Scientist: The surface this antibody Fv covers is a pair of helices and their connecting loop, on a bacterial protein annotated as arylsulfate sulfotransferase.

The target sequence is: MIRKHSTTLHGHRTSFTLEDEFWQELRLIAEERNISLAALIAEIDDGRAAESNLSSALRVHVFHRLKNKLS

The starting Fv is: VH: QVQLVQSGAEVKKPGSSVKVSCKASGGTSSKIIISWVRQAPGQGLEYLGEVFPPTNYINYNKKFKGRVTITADKSTSTAYMELSSLRSEDTAVYYCARSEVDVDTDTNYLDYWGQGTMVTVSS VL: DVVMTQSPLSLPVTLGQPASISCRSSQSLVHKYYDTRLNWFQQRPGQSPRRLIYKVSDRDSGVPDRFSGSGSGTDFTLKISRVEAEDVGVYYCMQNTHTPPTFGQGTKLEIK

Computed backbone of the complex, before any changes:
């Protein structure tokens, strides 16, 4: 299921849409690093290329995590 | 109530290995990080590494990465730390400690400790 | 690695008097994405460490309010407003803002 999510990034509310499967993997990544989910999203947002949107950057982050676990 | 129960004291010769276990029991959440910290006699605390058993994500202190191996068994809620090529300087109490993970709060790093396992390295 | 330096290393105190322990980090514990992760642990004689304070100033459940933490950046303090006999032990600061987590050398609190 795709759902709208919101978080505060650098003092501003930011909204994005994300499939539940990707959302759950982002929570696991935050748990592994023992940081808040908001902090993880801010980190990914700060590191993304200017031409990518946040939802895409989050999905790519999850993809690379899952790919690395298989190797 | 949470309990971390460690395996018993060990006496080892230089050059050998030791493997210490840490079993989580009680009302423990399945989402915990198990960390390993040691304390040489009369000295301070030193972090060795940690594991997040649900994903088997492991971090090592680089100082020990070549000699420390950390593993976990989710089915028994048990984490293990193995230290190889033992030296007399490795004589210490080895603790496991937990962090109960909740990404909505930041309140739980090393908030409960096992009883410790004395490892003595002598010839 | 971040070096945590405690002062004093030995702290004899008269019962009922205040005590203060300083902890200084070799680099800032301010993080761009999350709160400062500076913690204080108590280790009573013959026991495992017990966390007292997390996030600089937040007390763990069951920790008496005579314990307080403060500080920011590189300078942090643990205070005991009135030392009791049960407070004897070694106190450690620890940071886990930076990898790896690192501990101070410890401060041994003794009753005169």
């Amino acid at each position: 299921m795709i759902r709208k999510h919101s978080t505060t990034l650098h003092g501003h509310r930011t909204s994005f849409t994300l499939e539940d499967e990707f959302w759950q993997e982002l929570r696991l990544i935050a748990e592994e690093r023992n940081i808040s989910l908001a902090a993880l999203i801010a980190e990914i947002d700060d590191g993304r290329a200017a031409e990518s949107n946040l939802s895409s950057a989050l999905r790519v982050h999850v993809f690379h995590r899952l790919k690395n676990k298989l190797s | 109530q949470v309990q971390l129960v460690q395996s018993g004291a060990e006496v080892k010769k230089p050059g050998s290995s030791v493997k210490v276990s840490c079993k989580a029991s009680g009302g423990t959440s399945s989402k915990i990080i198990i960390s390993w910290v040691r304390q040489a006699p009369g000295q301070g605390l030193e972090y060795l590494g940690e594991v997040f058993p649900p994903t088997n994500y492991i971090n090592y202190n680089k100082k020990f990465k070549g000699r420390v191996t950390i593993t976990a068994d989710k089915s028994t809620s048990t984490a293990y730390m193995e230290l190889s090529s033992l030296r007399s300087e490795d004589t210490a109490v080895y603790y496991c400690a937990r962090s109960e993970v909740d990404v909505d709060t930041d309140t739980n790093y090393l908030d409960y400790w096992g009883q410790g396992t004395m490892v003595t390295v002598s010839s | 690695d971040v070096v945590m330096t405690q002062s004093p290393l030995s702290l004899p105190v008269t019962l009922g008097q205040p005590a203060s322990i300083s902890c200084r980090s070799s680099q800032s514990l301010v993080h761009k994405y999350y709160d400062t992760r500076l913690n204080w642990f108590q280790q009573r004689p013959g026991q495992s460490p017990r966390r007292l304070i997390y996030k600089v100033s937040d007390r763990d459940s069951g920790v008496p309010d005579r314990f307080s933490g403060s500080g920011s950046g590189t300078d942090f303090t643990l205070k005991i407003s009135r030392v009791e006999a049960e407070d004897v032990g070694v106190y450690y600061c620890m940071q886990n803002t930076h990898t790896p987590p690192t501990f101070g050398q410890g401060t041994k609190l003794e009753i005169k």

Colleague: That patch mixes acidic side chains with hydrophobic ones. Every structure and outcome here is computed rather than measured. Residues marked heavy or light are the antibody's, numbered sequentially along each chain. Each candidate is compared with the parent sequence, the best design so far.

Scientist: Heavy Val101 rests against target Glu31, and light Lys32 forms a salt bridge with target Asp46. Do heavy p.Val101Gly and light p.Lys32Leu together reduce affinity?

Colleague: Yes, predicted affinity decreases sharply, and no reliable pose emerges. Lost packing, a looser loop or the missing charge could each contribute.

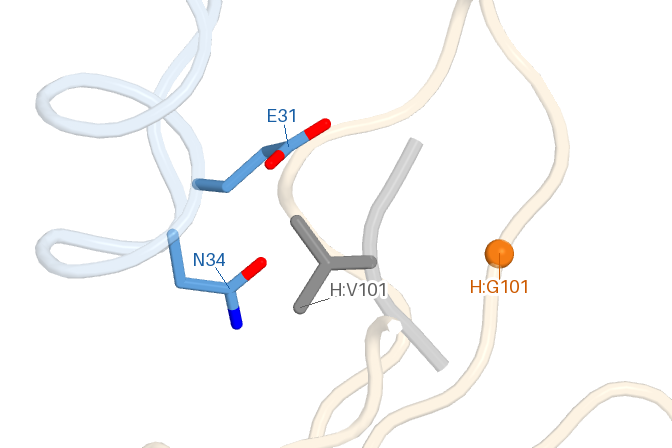
Heavy p.Val101Gly is overlaid on the parent pose near target Glu31 and Asn34, with the old side chain gray, the new orange and the target blue. In every panel, a dashed line is a polar contact in that particular model; a bond that most other predictions lack is treated as absent in the text.

Scientist: Heavy Phe52, in CDR-H2, lies against target Glu31 and Glu32. How does p.Phe52Leu look for binding?

Colleague: Poor; predicted binding deteriorates greatly. The Fv's placement is uncertain, but leucine probably cannot cover the helix as the broad, flat ring does.

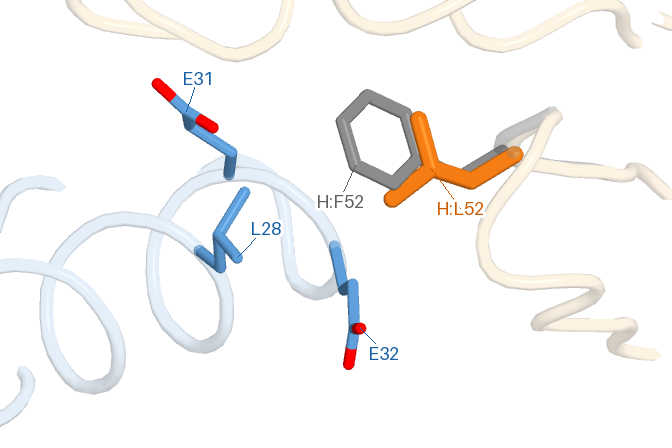
Heavy p.Phe52Leu is overlaid on the parent pose beside target Leu28, Glu31 and Glu32.

Scientist: Heavy Val101 touches target Glu31, while light Tyr34 touches target Ile35 and Ala39. Is binding gained or reduced with heavy p.Val101Ser plus light p.Tyr34Arg?

Colleague: Much reduced in the prediction, with no dependable pose. Arginine may suit that hydrophobic spot badly, and serine may pack less well than valine, but their effects cannot be separated.

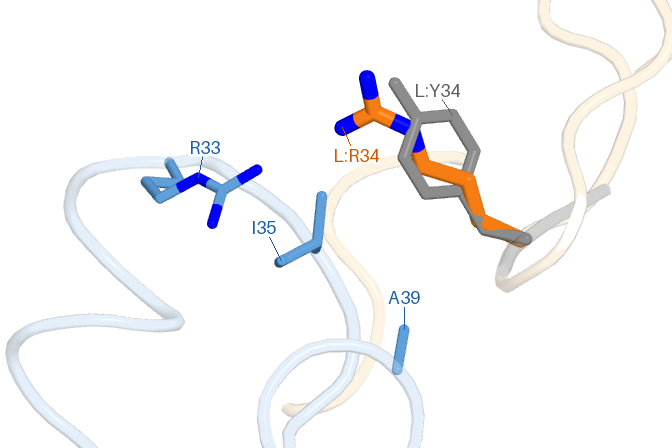
Light p.Tyr34Arg is overlaid on the parent pose near target Arg33, Ile35 and Ala39.

Scientist: Light Arg37, in CDR-L1, hydrogen-bonds to the backbone of target Asn34. Does p.Arg37Met reduce affinity?

Colleague: Yes, modelled affinity drops steeply, leaving the pose unresolved. Methionine is long but cannot donate that hydrogen bond, which likely anchors the target's loop.

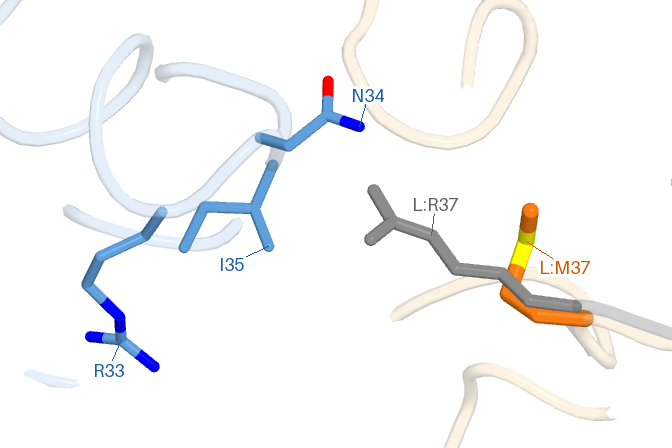
Light p.Arg37Met is overlaid on the parent pose beside target Arg33, Asn34 and Ile35.

Scientist: Heavy Thr55 sits against target Leu28 and Glu32, hydrogen-bonding to the latter. How does p.Thr55Tyr look?

Colleague: Poor; computed binding is far weaker, and no convincing arrangement appears. Tyrosine keeps a hydroxyl but holds it much farther out, so it may both miss the glutamate and crowd the helix.

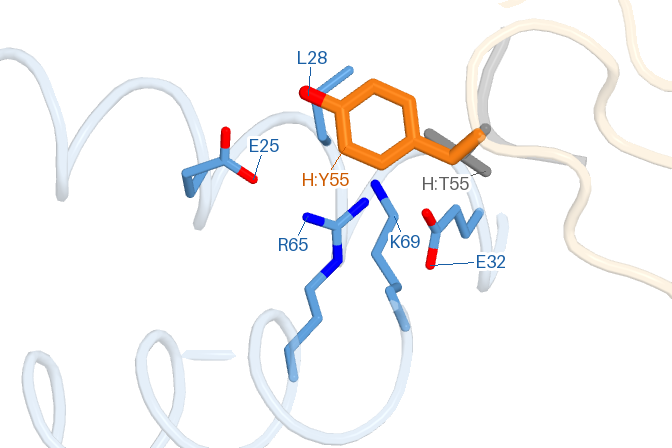
Heavy p.Thr55Tyr is overlaid on the parent pose among target residues including Leu28, Glu32 and Arg65.

Scientist: Back to heavy Val101, in CDR-H3 against target Glu31. Is binding gained or reduced with p.Val101Pro?

Colleague: Gained, by prediction, so this candidate becomes the parent sequence. Proline keeps the Glu31 contact, and heavy Asn108 gains a backbone hydrogen bond to target Asn34, although heavy Thr55 loses its packing against target Glu32. Proline restricts the backbone and may hold the loop in a favorable shape.

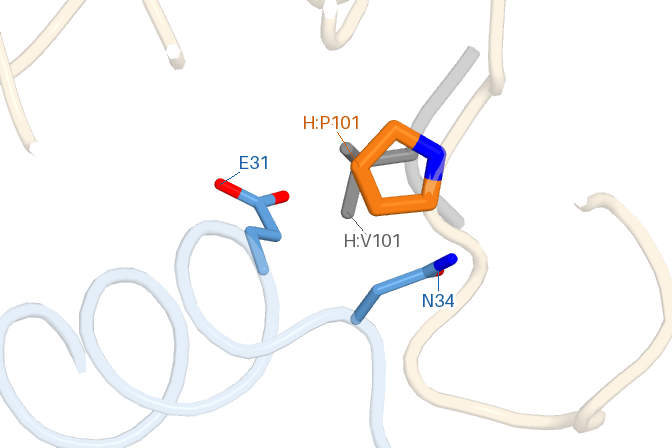
Heavy p.Val101Pro is shown with target Glu31 and Asn34.

Scientist: Heavy Asp104 and Asp111, also in CDR-H3, make no lasting contact with the target. Do p.Asp104Glu and p.Asp111Gln reduce affinity?

Colleague: No, predicted affinity increases, and both mutations carry forward. Heavy Glu104 forms a salt bridge with target Arg27, heavy Phe52 now also meets target Leu28, and heavy Gln111 has no regular partner. Glutamate's extra reach is a plausible reason, though neither mutation is tested alone.

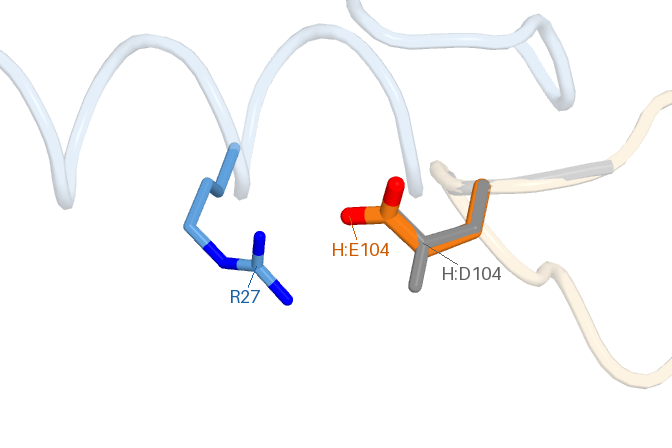
Heavy p.Asp104Glu is shown with target Arg27.

Scientist: Heavy Glu100 has no persistent target contact, and heavy Asn108 has that backbone bond to target Asn34. How do p.Glu100Asp and p.Asn108Gly look?

Colleague: Promising: modelled binding improves, and both join the parent sequence. Heavy Gly108 keeps the bond, which needs no side chain, and heavy Asp100 still does not engage the target. Heavy Lys31 gains packing against target Leu28. The loop may settle more comfortably, but the contacts do not reveal which mutation helps.

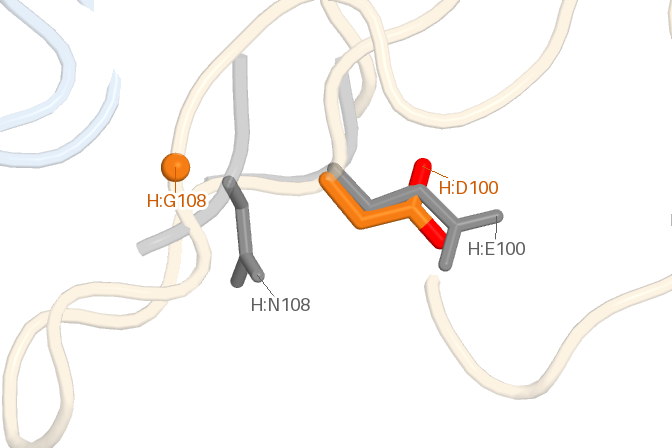
Heavy p.Asn108Gly and p.Glu100Asp are shown, with no target residue near enough to draw.

Scientist: Heavy Pro101 now touches target Glu31 and Asn34, and heavy Gly108 bonds to that same Asn34. Is binding gained or reduced with p.Pro101Tyr and p.Gly108Asn?

Colleague: Reduced, by a large predicted margin, without a trustworthy pose. Earlier parent sequences accommodate asparagine at heavy 108, so suspicion falls on tyrosine, which adds bulk and removes proline's constraint. That remains an inference.

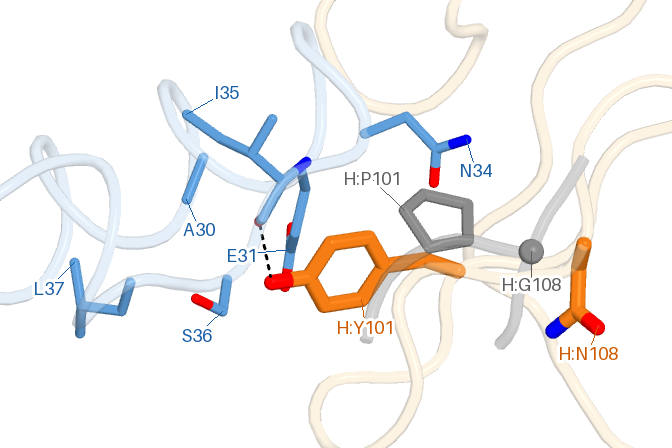
Heavy p.Pro101Tyr and p.Gly108Asn are shown with target residues including Glu31, Asn34 and Leu37.

Scientist: Heavy Gly108 and light Arg37 both hydrogen-bond to target Asn34. Do heavy p.Gly108Leu and light p.Arg37Leu reduce affinity?

Colleague: Yes, expected affinity falls greatly, and the Fv cannot be placed with confidence. As with methionine, losing arginine's hydrogen bond could be enough. Leucine at heavy 108 might also crowd the loop.

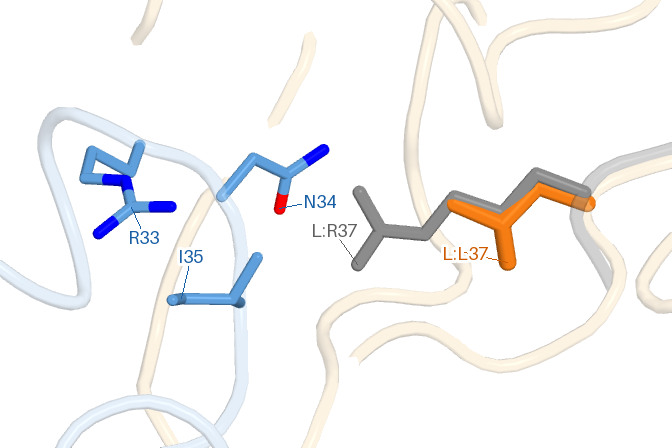
Light p.Arg37Leu is overlaid on the parent pose beside target Arg33, Asn34 and Ile35.

Scientist: Heavy Tyr109 only grazes target Asn34. Light Tyr33 lies along target Ala42, Glu43 and Asp46, hydrogen-bonding to the aspartate. How do heavy p.Tyr109Asp and light p.Tyr33Asn look?

Colleague: Poor; predicted binding deteriorates severely, with no clear pose. Asparagine is probably too small to span that stretch of helix. The heavy mutation could also matter, by removing a ring that supports its own loop.

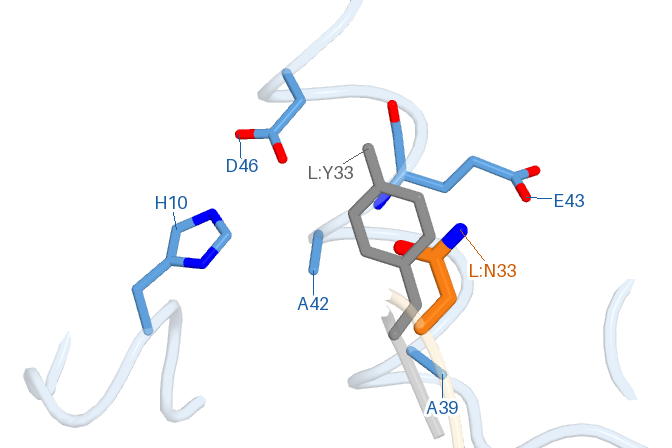
Light p.Tyr33Asn is overlaid on the parent pose near target residues including Ala42, Glu43 and Asp46.

Scientist: Neither heavy Thr105 nor light Asp35 consistently touches the target. Is binding gained or reduced with heavy p.Thr105Arg and light p.Asp35Pro?

Colleague: Greatly reduced, as computed, and the pose is uncertain. Direct contacts do not explain this. Proline might distort CDR-L1 between its contacting residues, or arginine might disturb CDR-H3.

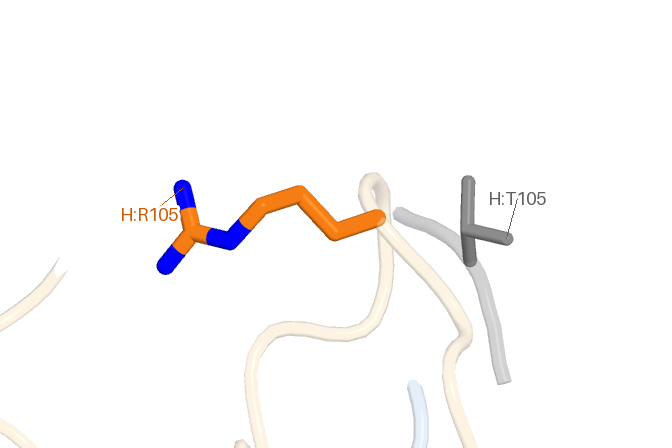
Heavy p.Thr105Arg is overlaid on the parent pose, with no target residue near enough to draw.

Scientist: Heavy Phe52 now covers target Leu28, Glu31 and Glu32. Does p.Phe52Gly reduce affinity?

Colleague: Yes, predicted affinity decreases a great deal, and no credible pose remains. Glycine removes the side chain entirely. Together with the leucine result, this suggests that the ring's packing surface matters.

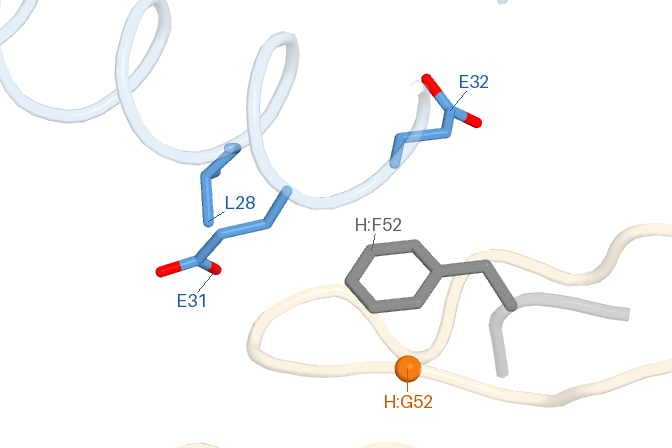
Heavy p.Phe52Gly is shown with target Leu28, Glu31 and Glu32.

Scientist: Alongside those heavy Phe52 contacts, heavy Tyr57 leans on target Glu32. How do p.Phe52Tyr and p.Tyr57Glu look together?

Colleague: Poor; modelled binding is far worse, with no settled placement. Glutamate beside target Glu32 may be repelled, and the added hydroxyl at heavy 52 may not fit. Whether that tyrosine would be tolerated alone is unknown.

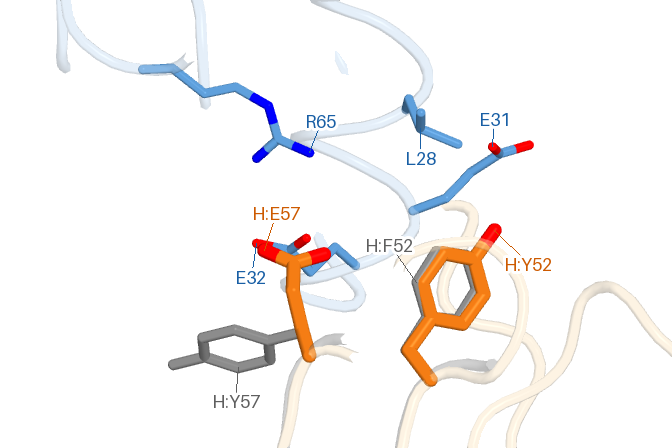
Heavy p.Phe52Tyr and p.Tyr57Glu are overlaid on the parent pose near target Leu28, Glu31, Glu32 and Arg65.

Scientist: Light Lys32 pairs with target Asp46. Is binding gained or reduced with p.Lys32Ala?

Colleague: Strongly reduced in the prediction. Alanine makes no lasting target contact, the pose shifts, and heavy Thr55 loses its packing against target Leu28. The salt bridge probably helps orient the whole Fv, which also fits the earlier candidate carrying leucine here.

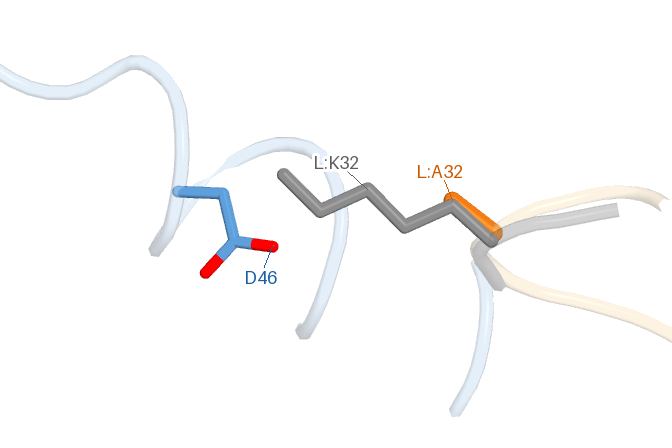
Light p.Lys32Ala is shown with target Asp46.

Scientist: Which design is best overall?

Colleague: The one with heavy p.Glu100Asp, p.Val101Pro, p.Asp104Glu, p.Asn108Gly and p.Asp111Gln, all in CDR-H3. Its predicted binding is far better than the starting Fv's, with moderate confidence in the interface.

Its sequence is: VH: QVQLVQSGAEVKKPGSSVKVSCKASGGTSSKIIISWVRQAPGQGLEYLGEVFPPTNYINYNKKFKGRVTITADKSTSTAYMELSSLRSEDTAVYYCARSDPDVETDTGYLQYWGQGTMVTVSS VL: DVVMTQSPLSLPVTLGQPASISCRSSQSLVHKYYDTRLNWFQQRPGQSPRRLIYKVSDRDSGVPDRFSGSGSGTDFTLKISRVEAEDVGVYYCMQNTHTPPTFGQGTKLEIK

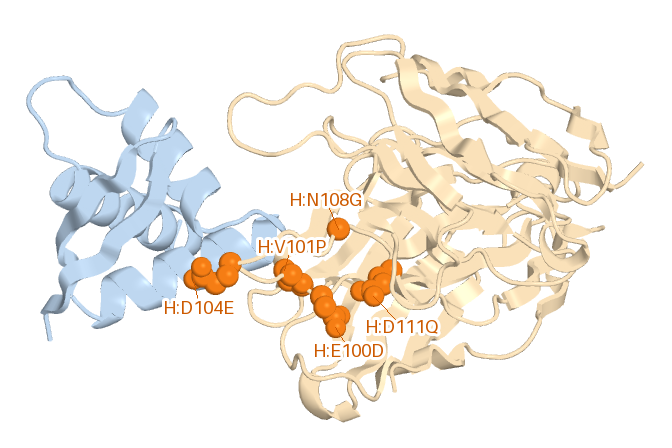
The whole final complex shows the target in pale blue, the Fv in pale orange and the side chains that differ from the start as orange spheres.

Scientist: What does this target want from a binder?

Colleague: On the target helix bearing Leu28, Glu31 and Glu32, the predictions favor phenylalanine at heavy 52 and a small hydrogen-bonding residue at heavy 55. Heavy Tyr57 adds packing, and heavy Lys31 pairs with target Glu31. Around target Asp46, they favor a positive charge at light 32 and probably tyrosine at light 33.

At the target's loop, they favor arginine at light 37 for the Asn34 backbone, with light Tyr34 covering target Ile35. CDR-H3 does best with compact, rigid proline at heavy 101, while the backbones of heavy Gly108 and Val103 bond to target Asn34 and Leu37, respectively. The salt bridge from heavy Glu104 is not among the final contacts, so it is a less certain requirement.

The predictions argue against shrinking the contacting aromatics, adding bulk at heavy 55, or replacing light Lys32 or Arg37 with nonpolar residues. More tentatively, since the evidence comes from paired mutations, they also disfavor very small or bulky residues at heavy 101 and an acid facing target Glu32.